Engineer: The target is a DRTGG domain-containing protein from Paracholeplasma.

Target sequence: MAYLSTLLHNEQYQRLTGTEDSSFKGVFATDLLSTAIKHMRPDHILITLICSQSTLNVMSMLDLQIVILTQDALLTDAFIEKAKEAQITVIKTTYLTHEVIQDLVLRGLL

Starting binder: SNFEEANARVDFEIEELLDAIKQQESDETLKSKIVSVFNLMSESGLDDRKEDFQMEVIEVGPKYNPDFLRVLKEALREFQASNQ

Predicted structure:
Amino acid sequence: MAYLSTLLHNEQYQRLTGTEDSSFKGVFATDLLSTAIKHMRPDHILITLICSQSTLNVMSMLDLQIVILTQDALLTDAFIEKAKEAQITVIKTTYLTHEVIQDLVLRGLL
Amino acid sequence: SNFEEANARVDFEIEELLDAIKQQESDETLKSKIVSVFNLMSESGLDDRKEDFQMEVIEVGPKYNPDFLRVLKEALREFQASNQ
Repeated sequence: MAYLSTLLHNEQYQRLTGTEDSSFKGVFATDLLSTAIKHMRPDHILITLICSQSTLNVMSMLDLQIVILTQDALLTDAFIEKAKEAQITVIKTTYLTHEVIQDLVLRGLL
Repeated sequence: SNFEEANARVDFEIEELLDAIKQQESDETLKSKIVSVFNLMSESGLDDRKEDFQMEVIEVGPKYNPDFLRVLKEALREFQASNQ
């Protein structure tokens, strides 16, 4: 079990919504949201480049609380407001998916 | 074949659900139709269609019904409770 505050010590991650120091037990990376429906567990962080309303809808359906959006996602005010309404923590990063995984492994967070 | 007939029945019920969503039918009607689709897939050995079905209604439903994701979650919970 790891905490968002530890993850966020690395300045490559920018928290855009939420204020709680949530915990997580793992991550799941996919850019095909139907794969998230099939495999995601609620205590895992979703890692994806898909920064659309569909991502937030899938997360709400699955009771997922935390998403890391890769590749310096460009987010609209509407997306941010919807994430806040759904109580979803949005984190953006310049990293590619494998760089997020590598970072978390090297820091002992997985 | 029974497999083709089962898929056709599922396709038909999904289309009826999509029409009900677009006609903005009540939350209770939508929940009932969603549960019916899940039950039909389970009864027909077509469980591998569930994720694509969920994605399709997740894309469509919120456009017509602001409570749609709650309705879908309730339907899924009802289906899971009856199919332990």

Analyst: All structures and binding outcomes here are computed predictions, not measurements.

Engineer: Do the binder substitutions Q54V and M55F do anything to binding?

Analyst: Yes, they are predicted to weaken it greatly. In the starting binder's third helix, Q54 rests against target I37, and M55 against target L33, S34, I37 and V58. The variant has no reliable bound arrangement, and neither substitution can be blamed alone.

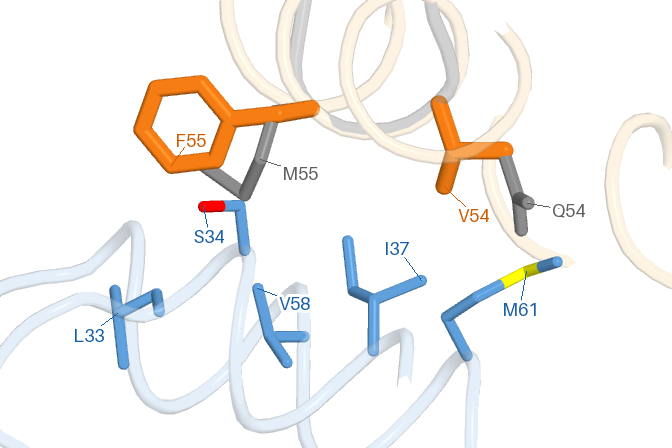
Q54V and M55F overlaid on the earlier pose near target L33, S34, I37, V58 and M61, with old side chains gray, new ones orange and target residues blue. Each close-up shows one of several predicted models, with close polar atoms joined by dashes; only those that persist from model to model count as bonds in the text.

Engineer: Is the P62E and K73I version a better binder than the starting design?

Analyst: No, it is predicted to be poorer, and its placement is uncertain. Binder P62 only grazes target N57, but K73, in the fourth helix, lies against target M61 and forms a salt bridge with target D63. Isoleucine cannot pair with that charge, which may contribute.

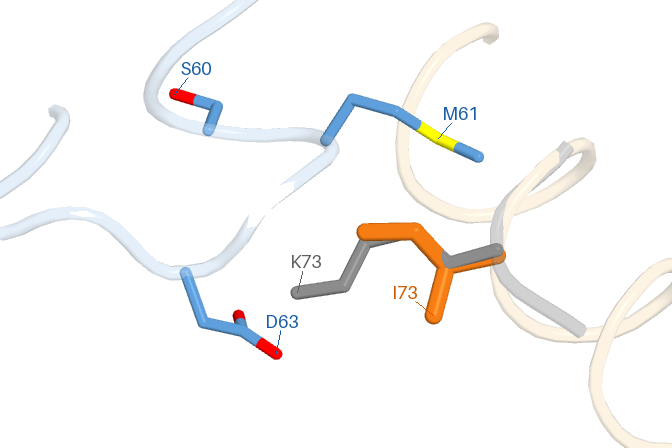
K73I overlaid on the earlier pose, with target S60, M61 and D63.

Engineer: What's the binding outcome of M55E with P62I?

Analyst: A large predicted reduction, with no dependable pose. Glutamate at binder position 55 would put a charge among the target's nonpolar L33, I37 and V58. That is plausibly costly, and it could mask whatever P62I does near target N57.

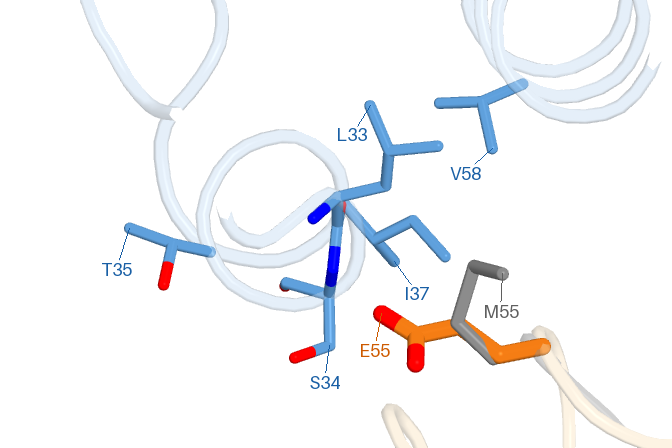
M55E overlaid on the earlier pose, with target L33, S34, I37 and V58.

Engineer: Does Q54H alone affect binding?

Analyst: Yes, modelled binding weakens sharply. The binder's glutamine touches target I37, whereas the histidine version finds no convincing fit. A rigid, polar ring may suit that surface less than a flexible chain.

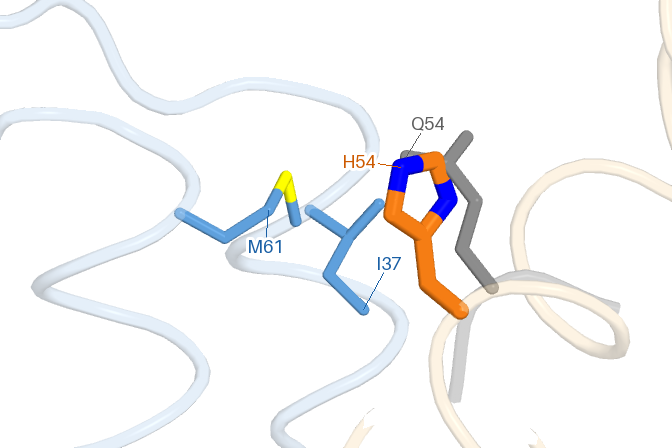
Q54H with target I37 and M61.

Engineer: Does E51I make a better binder?

Analyst: No, a poorer one in the predictions. Isoleucine keeps the glutamate's contacts with target I37 and K38 and adds target S34. However, binder Q54 loses target I37, and binder I58 loses target V58. The branched side chain may gain its contact by shifting the rest of the third helix.

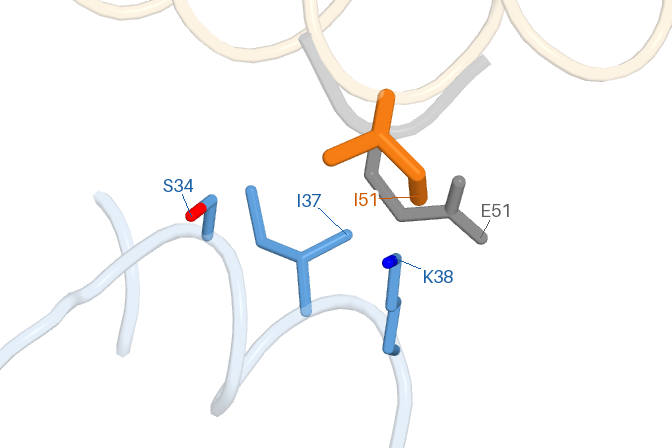
E51I with target S34, I37 and K38.

Engineer: What comes of E51A with Q54M?

Analyst: A predicted improvement, making this the best design so far, and both substitutions carry forward. Binder A51 still meets target I37 and K38, and M54 takes over the glutamine's contact with target I37. A small side chain beside a flexible, nonpolar one may fit around that isoleucine better, though their contributions cannot be separated.

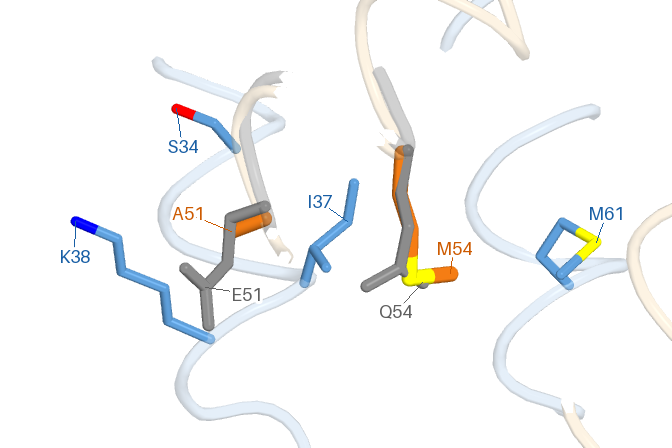
E51A and Q54M with target S34, I37, K38 and M61.

Engineer: Does adding A51G and L72Q change binding?

Analyst: Yes, it is predicted to become much weaker, with no settled pose. Glycine removes the binder's methyl group facing target I37 and K38 and tends to loosen helices. Glutamine replaces a fourth-helix leucine lying against target M61 with something polar. Either could hurt.

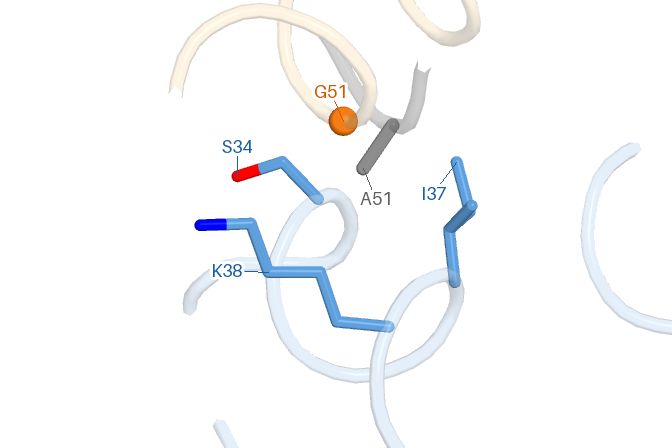
A51G with target S34, I37 and K38.

Engineer: Is the K22E version better than the best design so far?

Analyst: No, they are predicted to be on par, so K22 stays. Neither side chain at this position in the binder's first helix keeps a contact with the target, which probably explains why reversing the charge matters so little.

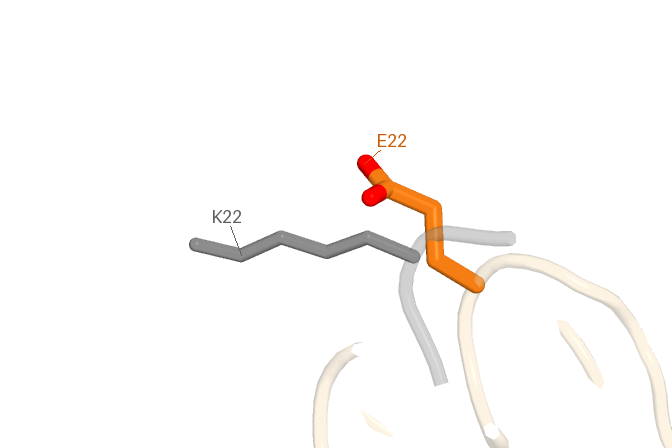
K22E, with no target residue close enough to draw.

Engineer: What's the outcome of D52E with L72V?

Analyst: A steep fall in predicted binding, leaving the placement unresolved. Binder D52 only brushes target S34, while L72 sits against target M61. The longer glutamate might crowd its site, or the shorter valine might fail to reach the methionine.

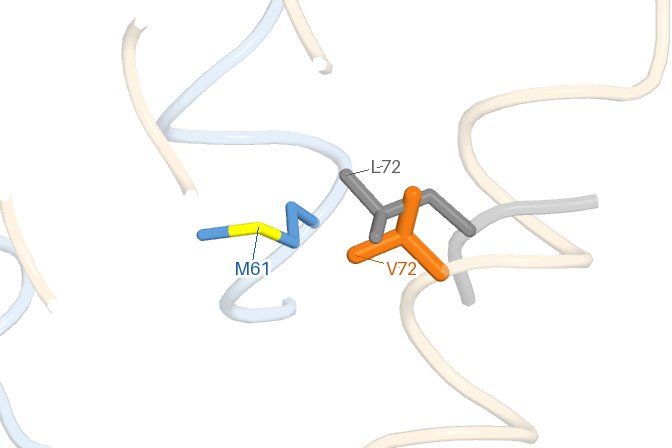
L72V with target M61.

Engineer: Do E15Q and M55F do anything to binding?

Analyst: Yes, they strengthen predicted binding, and both join the best design so far. Binder position 15, in the first helix, has no lasting target contact before or after. F55 meets the same target residues as the methionine: L33, S34, I37 and V58. Its ring may fill that largely nonpolar patch better, although it is not tested alone. M55F also appears in the much poorer design with Q54V, so its neighbors may matter.

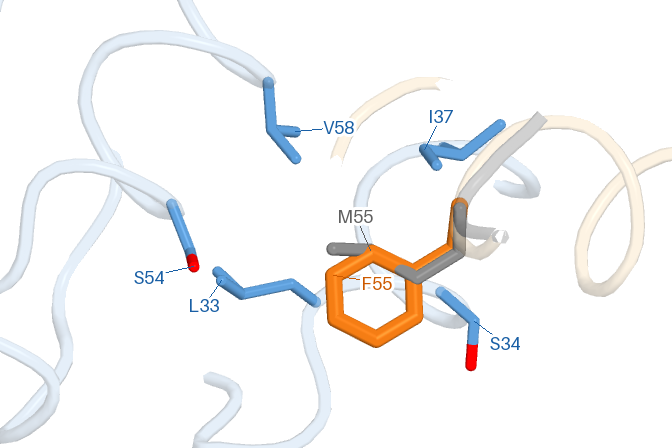
M55F with target L33, S34, I37, S54 and V58.

Engineer: Is that design a better binder with A6D?

Analyst: No, the predictions put them about level, and A6 is retained. Alanine and aspartate both lack a stable target contact from this spot in the binder's first helix.

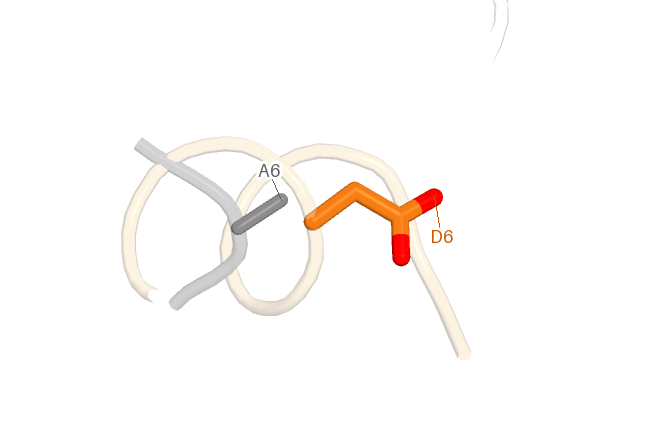
A6D, with no target residue close enough to draw.

Engineer: How does binding fare with E59K and L69F?

Analyst: It is predicted to drop greatly, and no clear pose emerges. Binder E59 hydrogen-bonds to target S54, and L69 lies against target N57. Lysine cannot accept a hydrogen bond as glutamate can, and phenylalanine adds bulk, so both are plausible causes.

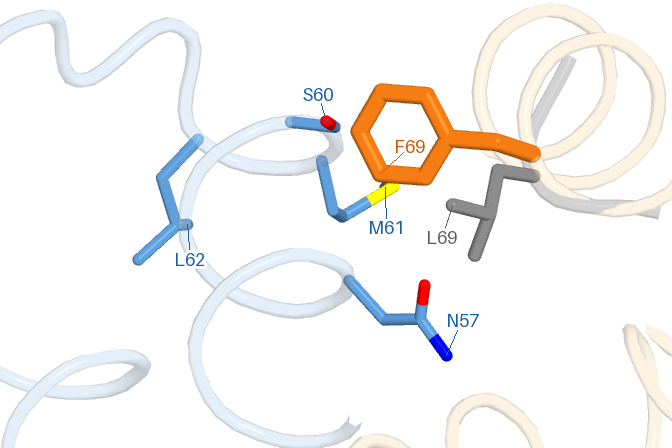
L69F overlaid on the earlier pose, with target N57, S60, M61 and L62.

Engineer: Does P62N have any effect on binding?

Analyst: Yes, it is expected to weaken it severely. The proline in the binder's third helix hardly reaches target N57, yet with asparagine the binder cannot be placed reliably. That faint contact does not explain so large a loss.

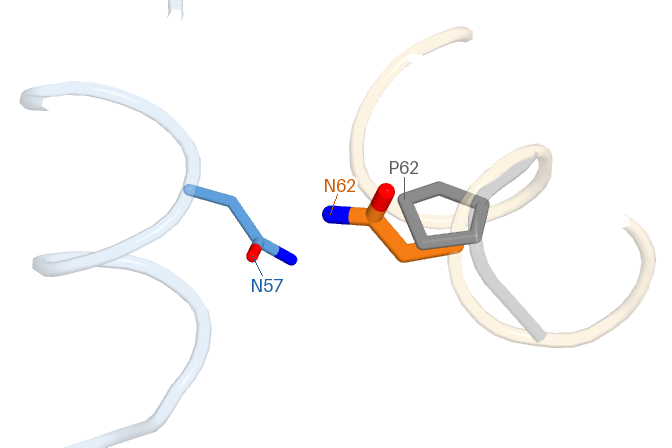
P62N overlaid on the earlier pose, with target N57.

Engineer: Does the I58Y and L69N version beat the best design so far?

Analyst: No, it is a far poorer binder by prediction, with an uncertain pose. Binder I58 sits centrally by target N57, V58 and M61, where tyrosine may be too large. L69N also puts a polar amide in place of the leucine against target N57.

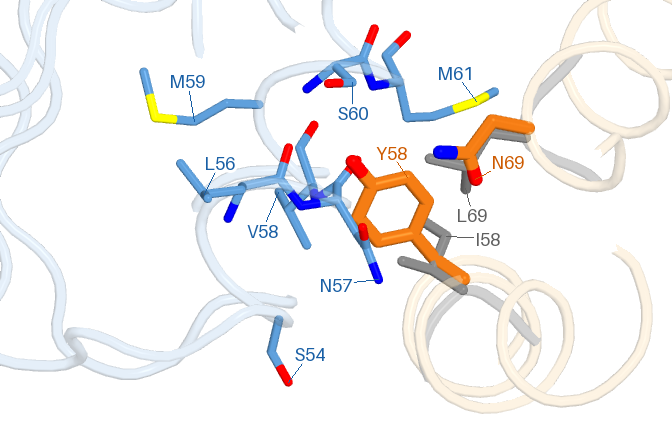
I58Y and L69N overlaid on the earlier pose, with target residues including N57, V58 and M61.

Engineer: What's the binding outcome of E59T with L76I?

Analyst: A large computed reduction, without a trustworthy pose. Threonine may be too short to keep the hydrogen bond from binder E59 to target S54. Binder L76, in the fourth helix, touches target M61, and isoleucine's different branching could disturb that fit.

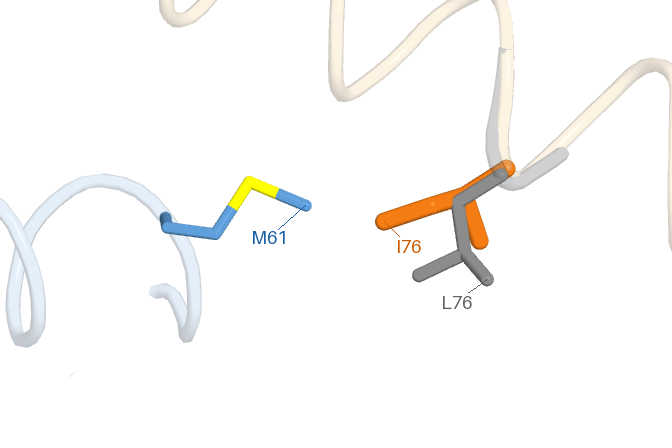
L76I overlaid on the earlier pose, with target M61.

Engineer: Do M54Y and L76N alter binding?

Analyst: Yes, they weaken it greatly in the predictions, which give no firm placement. Binder M54 spans target I37 and M61, and L76 also meets that target methionine. A bulky ring and a polar amide could each disrupt this nonpolar cluster.

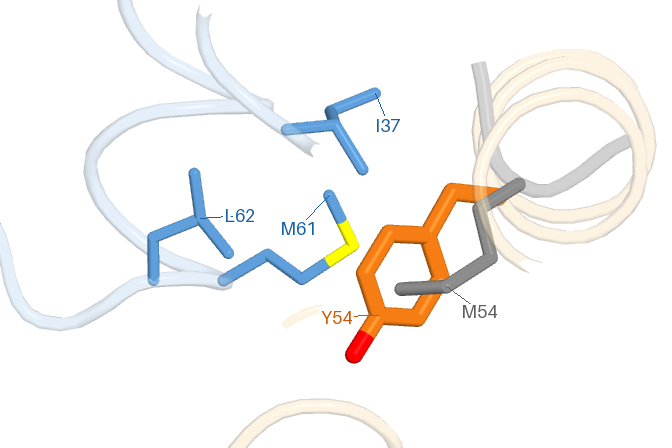
M54Y with target I37, M61 and L62.

Engineer: Is the version with L72K and K73Y a better binder?

Analyst: No, it is predicted to be much poorer, with no well-defined pose. L72K puts a charge where the binder's leucine meets target M61. K73Y removes a lysine that touches target M61, pairs with target D63 and hydrogen-bonds to the backbone of target S60. Either change could account for the loss.

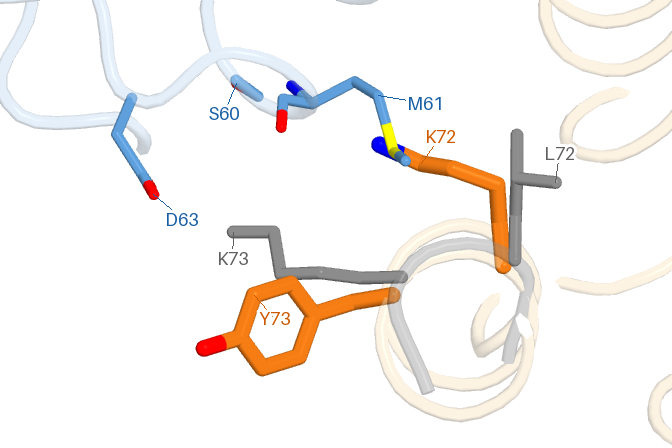
L72K and K73Y overlaid on the earlier pose, with target S60, M61 and D63.

Engineer: What happens to binding with K73N and L76M?

Analyst: A large predicted reduction, again without a reliable arrangement. Asparagine is short and uncharged, so it cannot reproduce the binder's salt bridge to target D63. L76M stays nonpolar but changes shape beside target M61, so it may share the blame.

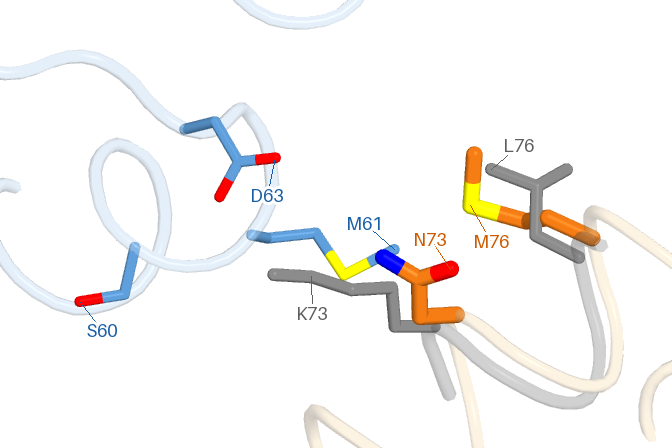
K73N and L76M with target S60, M61 and D63.

Engineer: Does P62V do anything to binding?

Analyst: Yes, it is predicted to strengthen it, and the substitution is kept. Valine settles against target N57, which the binder's proline only skims. Binder I58 loses its contact with target V58, and L76 with target M61, yet the balance is favorable. Removing proline from a helix seems insufficient, given P62N, so valine's compact, nonpolar shape probably matters.

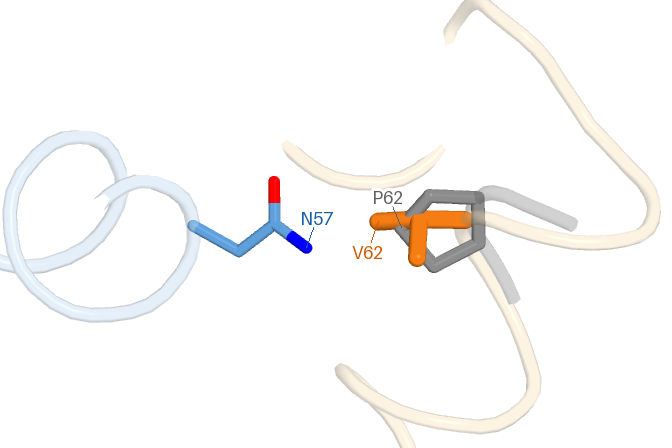
P62V with target N57.

Engineer: Which design is best overall?

Analyst: The one carrying E15Q, E51A, Q54M, M55F and P62V. It is predicted to bind far better than the starting design, and its interface is modelled with confidence.

Final binder: SNFEEANARVDFEIQELLDAIKQQESDETLKSKIVSVFNLMSESGLDDRKADFMFEVIEVGVKYNPDFLRVLKEALREFQASNQ

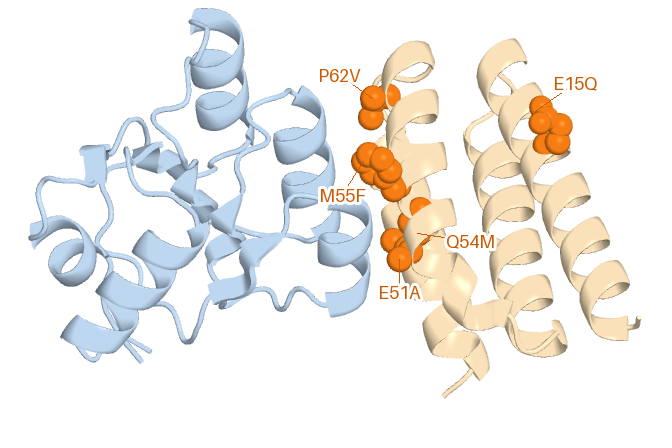
The whole final complex, with the target pale blue, the binder pale orange and side chains that differ from the start as orange spheres.

Engineer: What does this target want from a binder?

Analyst: The predictions favor a mostly nonpolar face on the binder's third and fourth helices. Small A51 sits by target I37 and K38, flexible M54 spans target I37 and M61, and aromatic F55 covers target L33, S34, I37 and V58. Aliphatic I58 and L72 meet target M61, and compact V62 meets target N57.

They also favor keeping the binder's polar anchors: acidic D52 and E59 hydrogen-bond to target S34 and S54 respectively, while long, positive K73 reaches target D63 and the backbone of target S60.

On the binder, they disfavor isoleucine at 51, histidine at 54 and asparagine at 62. Paired substitutions suggest, less directly, avoiding charge at 55, large rings at 54 or 58, polar or shorter side chains at 72, and replacement of E59 or K73. The lone substitutions in the first helix, away from the target, bring no predicted gain.